Paired substitutions in a nanobody against peptide-methionine (R)-S-oxide reductase

Target sequence: MTDTKTERQLTPEQYRVLRERGTERPGSSPLNHEKRPGEFECAGCGAELFDAHTKFESGTGWPSFWDTKPGAVTTTTDTSHGMVRTEFNCAKCGGHLGHVFNDGPGPTGLRYCTNGCALDFKPAAK

Starting nanobody sequence: QVQLQESGGGLVQAGGSLRLSCAASGNISSYNLAGWYRQAPGKEREFVASINRGGSTLYADSVKGRFTISRDNAKNTVYLQMNSLKPEDTAVYYCAVIRYSTRVMGESEVYWGQGTQVTVSS

The site on the reductase combined strand residues, including R85, H99, F101, R111 and C113, with loop residues, including F56 to T60, W62, M83 and D103 to P107. All structures and binding effects here were model predictions, and experiments might show otherwise. Nanobody numbering is sequential, and residues belong to the nanobody unless labelled as the target's. Each mutant was compared with the working design, the best found up to that point, initially the starting nanobody.

The first mutant combined L58F and S108Q. L58 in CDR2 lay against target P105, and S108 in CDR3 hydrogen-bonded to target D103 through both backbone and side chain. Predicted binding was greatly weakened relative to the working design. F58 still met the proline, but Q108 lost the backbone bond, and G106 lost its bond to target R111. A longer side chain at 108 may have displaced the loop.

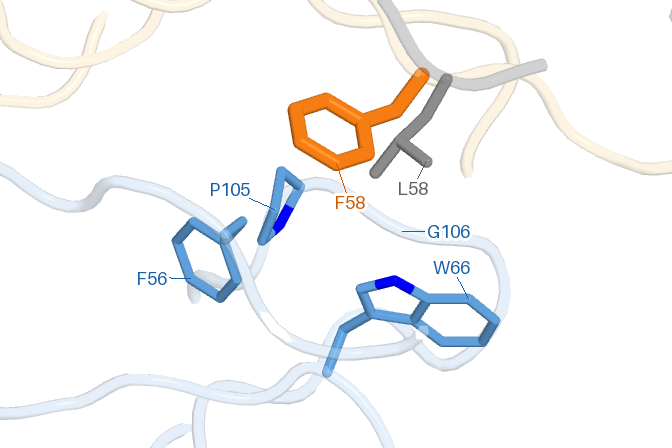
L58F near target F56, W66 and P105, with the old side chain gray, the new one orange and target residues blue. The close-ups each come from a single predicted structure, whose polar contacts are dashed; the text goes by what most predictions agree on, which may be fewer bonds.

S50H and G106F replaced a CDR2 serine bonded to the backbone of target P105 and a CDR3 glycine whose backbone bonded to target R111. The pair impaired predicted binding. H50 touched the proline without a hydrogen bond, while F106 kept its bond and reached target M83 and R85. The added bulk may have fitted poorly despite the new contacts.

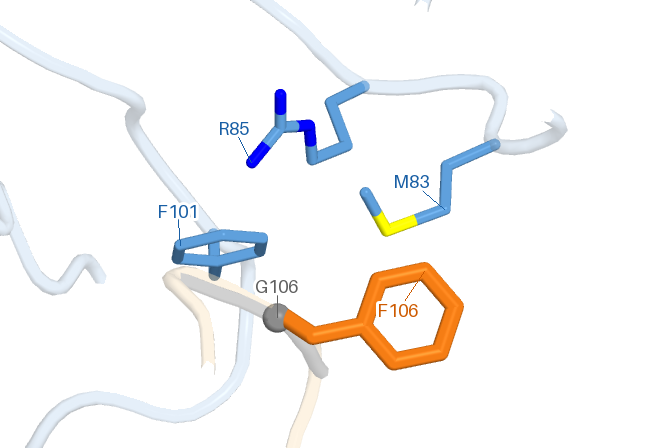
G106F near target M83, R85 and F101.

Y100F and M105E altered two extensively engaged CDR3 residues. Y100 contacted target F56, S58, T60 and R111 and bonded to the backbone of target D103, while M105 sat among target T23, W62, G98 and C113 to N115. As a result of the substitutions, predicted affinity decreased sharply. No reliable binding position emerged. Removing the tyrosine hydroxyl or burying a charge beside tryptophan could each have been costly.

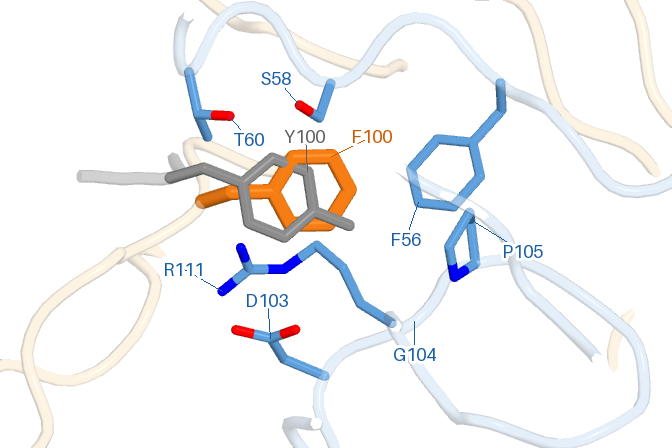
Y100F near target F56, S58, T60, D103 and R111.

S101T and M105Q changed a serine that grazed target T60 and W62, along with the same methionine. The prediction was for no real difference in affinity. T101 remained peripheral. Q105 kept contact with target T23, W62 and C113 and formed hydrogen bonds to target H99 and N115, suggesting that a neutral amide of similar length could trade packing for polar contacts.

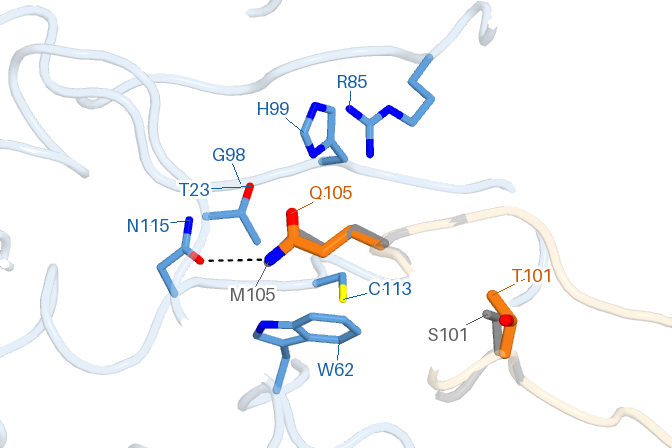
M105Q and S101T, with target T23, W62, H99, C113 and N115.

L33K and L58V changed leucines in CDR1 and CDR2 that both touched target P105. With the working design as the baseline, they lowered predicted affinity greatly. The complex could not be modelled with confidence. A charge and a shorter side chain probably made a poorer nonpolar cradle for the proline ring.

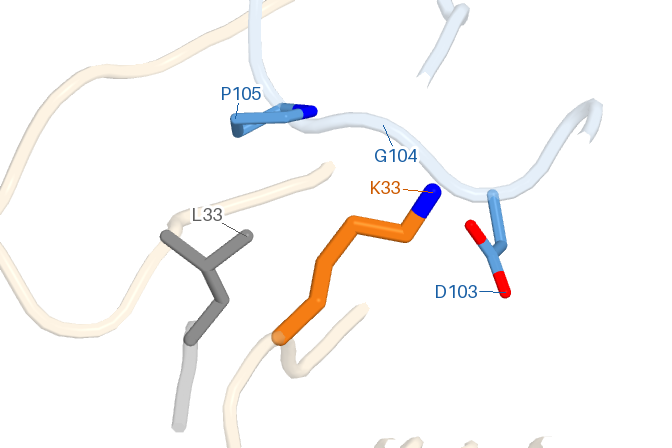
L33K near target D103, G104 and P105.

T102E and E107M replaced CDR3 residues resting on target T60 and F101, respectively. For this mutant, the predicted strength of binding shrank. E102 only brushed the target loop around T60, and M107 made no lasting contact. Glutamate may have been too long to sit closely against the threonine.

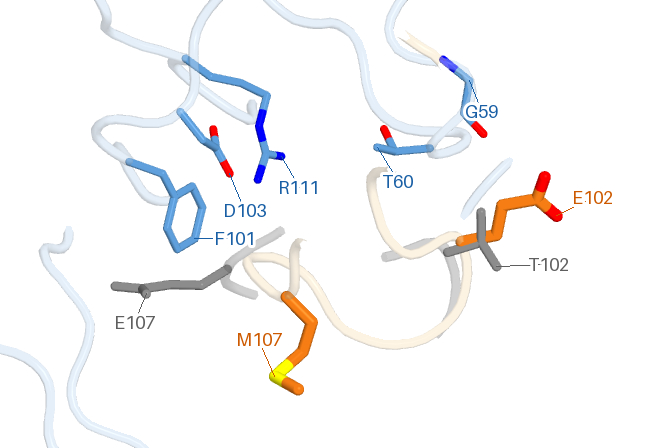
T102E and E107M near target T60, F101, D103 and R111.

S50G and L58G removed two CDR2 side chains that met target P105. Predicted binding was much weaker than in the working design. No dependable pose was found, plausibly because the glycines left the proline unsupported and made the binder backbone more flexible.

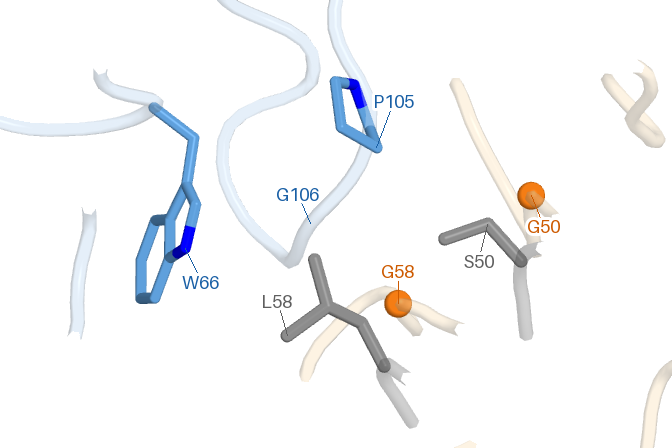
L58G and S50G near target W66, P105 and G106.

V104Y and M105V changed a valine at the fringe of target W62 and M83, and the methionine beside it. Together they impaired predicted binding. Y104 found no stable partner. V105 touched target W62, F101 and C113 but no longer reached target T23, and the backbone bonds to target R85 and R111 disappeared. A short, branched residue probably filled this pocket less well than methionine or glutamine.

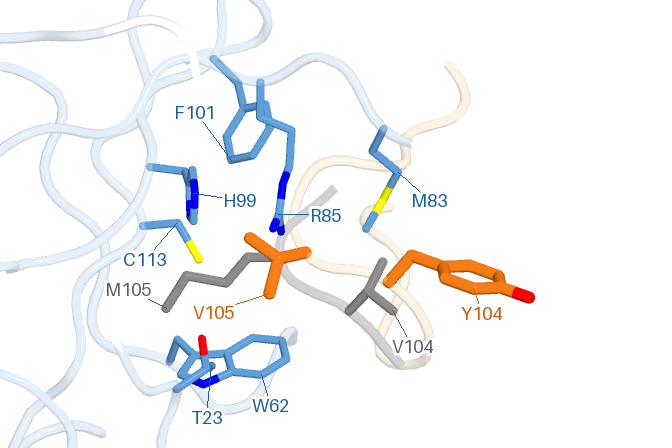
M105V and V104Y near target T23, W62, M83, R85 and C113.

N32F and I98Y replaced a CDR1 asparagine bonded to the backbone of target S58 and a CDR3 isoleucine that scarcely reached target D103. Predicted affinity decreased steeply as a result. The mutant could not be placed reliably on the target. Phenylalanine cannot supply the asparagine's side-chain hydrogen bond, and either ring might have crowded the interface.

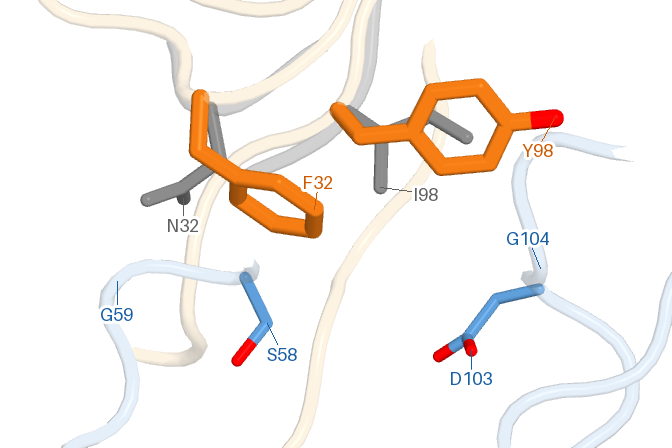
N32F and I98Y, laid onto the earlier design's pose, near target S58, G59, D103 and G104.

S50M and T102N changed the serine bonded to target P105 and the threonine against target T60. The prediction was a gain in affinity, and this mutant became the working design. M50 kept contact with the proline without the hydrogen bond, N102 stayed against target T60, and V104 now met target M83. A flexible nonpolar chain may have suited the proline better than histidine or glycine had, although the two substitutions were not tested separately.

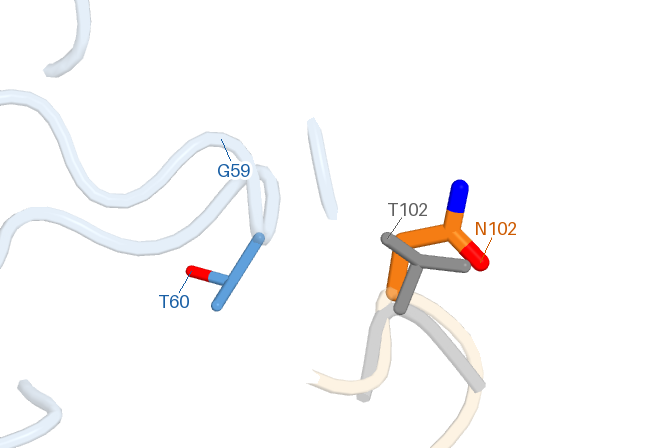
T102N near target G59 and T60.

L33E and S101Q altered the leucine against target P105 and the serine at the edge of target T60 and W62. Against the new baseline, they lowered predicted affinity greatly. No trustworthy pose was obtained. Mutants with either charge at position 33 had now fared badly, consistent with a need for a nonpolar residue there.

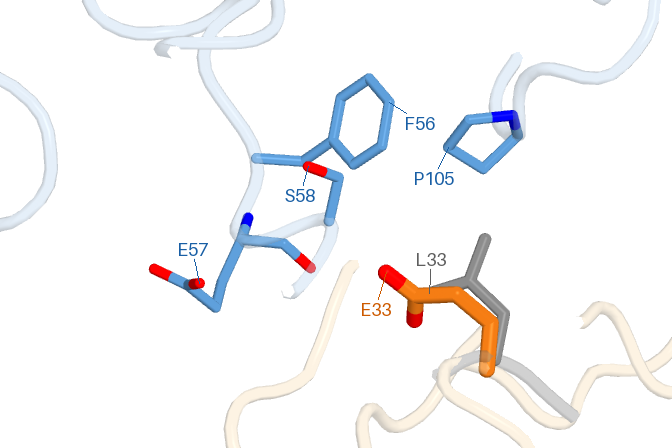
L33E near target F56, E57, S58 and P105.

L58V and G106I changed the leucine, which now touched target W66 as well as P105, and the glycine bonded to target R111. The predicted strength of binding fell for this mutant. I106 kept the backbone bond and reached target M83, but V58 had no consistent contact. Valine was probably too short to reach either ring.

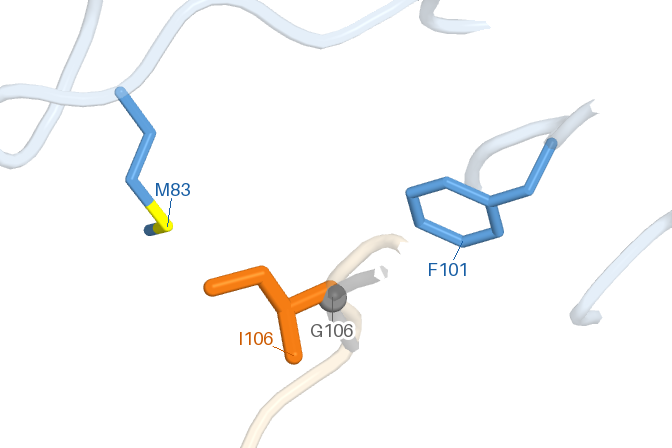
G106I near target M83 and F101.

L58H and Y100M replaced that same leucine and the tyrosine spanning target S58, T60, D103 and R111. Predicted binding was greatly weakened relative to the working design. H58 touched only target W66, and M100 lost target F56 and the bond to target D103. Methionine apparently could not match the tyrosine's reach across two target loops.

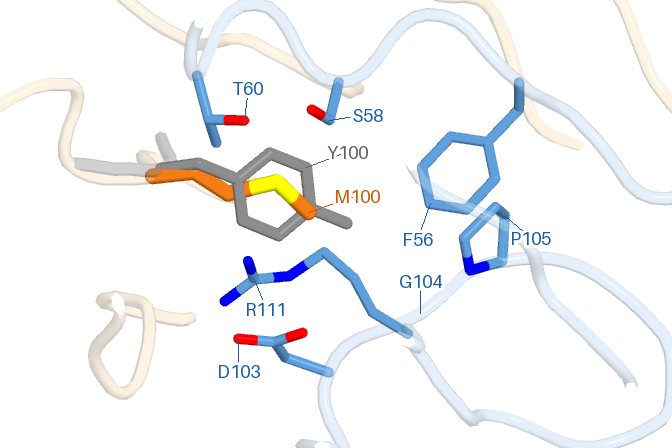
Y100M near target F56, S58, T60, D103 and R111.

S101L and G106L placed leucines at the serine skirting target T60 and W62 and the glycine bonded to target R111. The combination impaired predicted binding. L101 remained marginal and L106 reached target M83, while M105 lost target T23 and T114 and gained target H99 and F101. All the larger residues tried at 106 accompanied losses, perhaps because they shifted the neighbouring methionine.

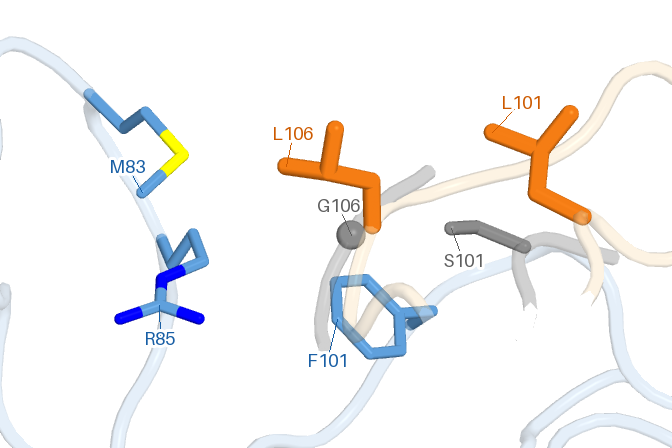
G106L and S101L, with target M83, R85 and F101.

N32Y and Y100V changed the residues that hydrogen-bonded to the backbones of target S58 and D103, respectively. As a result, predicted affinity decreased sharply. Y32 lay along target E57 to G59 without a hydrogen bond, V100 reached only target G59 and T60, and L33 left target P105. The new packing apparently did not make up for the lost polar anchors.

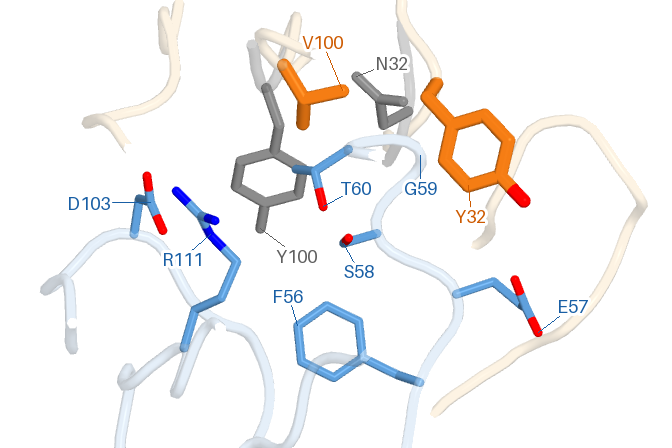
Y100V and N32Y near target E57, S58, G59, T60 and D103.

Y100H and R103K replaced the tyrosine bonded to target D103 and a CDR3 arginine that only skimmed target W62. The prediction was a large loss in affinity. K103 stayed peripheral, whereas H100 retained target S58, T60 and R111 but lost target F56 and D103. Like the other replacements at 100, histidine lacked the far-reaching hydroxyl, the likeliest common cause.

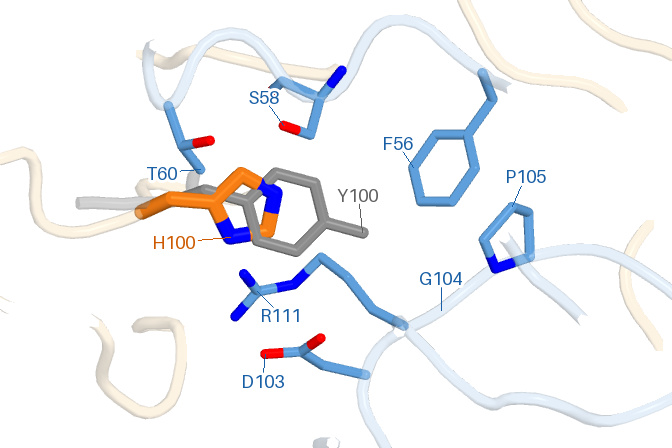
Y100H near target F56, S58, T60, D103 and R111.

E107L and S108A changed the glutamate against target F101 and the serine bonded to target D103. They kept predicted affinity at about the baseline, and the working design was retained. L107 still lay against target F101, and A108 kept the backbone bond to target D103. Neither the charge at 107 nor the hydroxyl at 108 appeared essential.

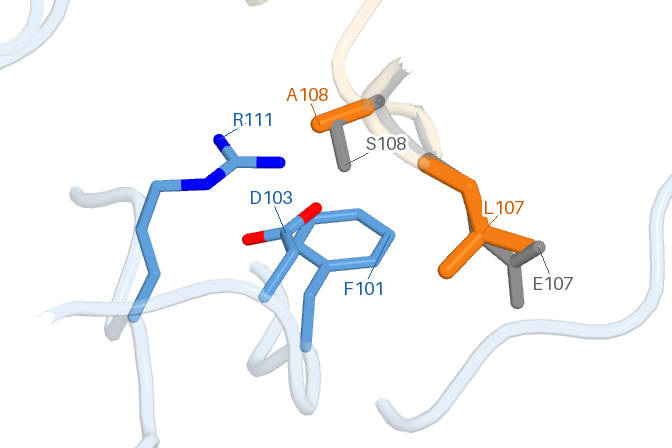
S108A and E107L near target F101, D103 and R111.

N102D and S108G altered the asparagine against target T60 and the serine bonded to target D103. The predicted strength of binding grew, and this mutant became the working design. D102 stayed against target T60, and G108 kept only the backbone bond. N52 gained a bond to the backbone of target E57, while Y100 lost contact with target F56. Glycine may have let the loop settle, but the contacts did not clearly explain the gain or assign it to either substitution.

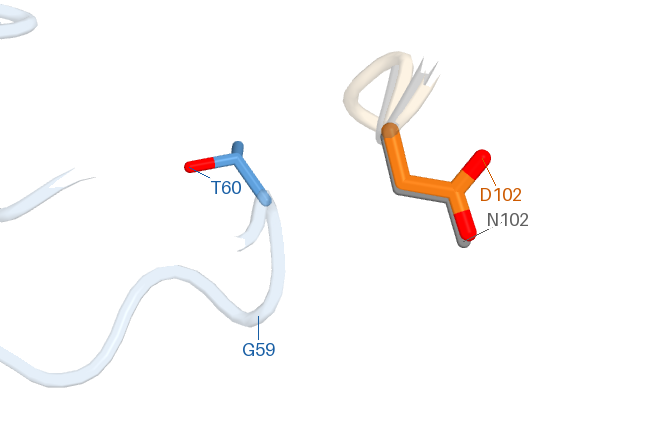
N102D near target G59 and T60.

The best design overall carried S50M, T102D and S108G. It was predicted to bind far better than the starting nanobody, with a confidently modelled interface in which M50 touched both target F56 and P105.

Final nanobody sequence: QVQLQESGGGLVQAGGSLRLSCAASGNISSYNLAGWYRQAPGKEREFVAMINRGGSTLYADSVKGRFTISRDNAKNTVYLQMNSLKPEDTAVYYCAVIRYSDRVMGEGEVYWGQGTQVTVSS

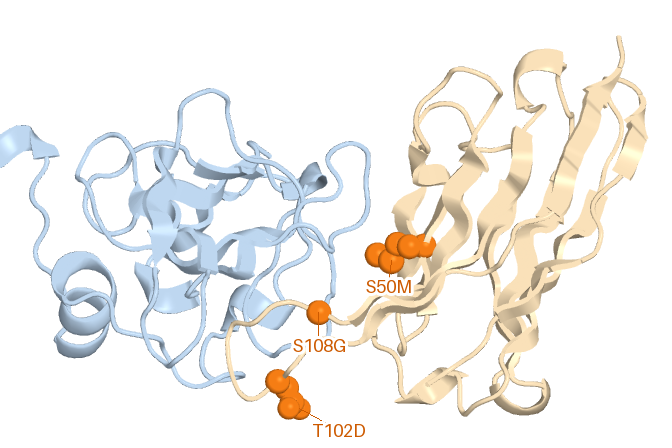
The whole final complex, with the target pale blue, the nanobody pale orange and side chains that differ from the start as orange spheres.

Because substitutions came in pairs, the preferences at single positions remained inferences. The predictions favored a nonpolar cradle for target P105, built from L33, framework F47, M50 and L58. They favored tyrosine at 100 and asparagine at 32, which hydrogen-bonded to the backbones of target D103 and S58. Position 105 suited a long, uncharged side chain, methionine or glutamine, against target W62 and C113.

Backbone bonds from positions 105, 106 and 108 to target R85, R111 and D103 held CDR3 in place, and the predictions favored glycine at 106 and a small residue at 108. Compact asparagine or aspartate suited position 102 beside target T60. The changes to avoid, on these predictions, were charge at 33 or 105, aromatic rings at 32, replacement of L58 or Y100, and added bulk at 106 or 108, even where it created new contacts.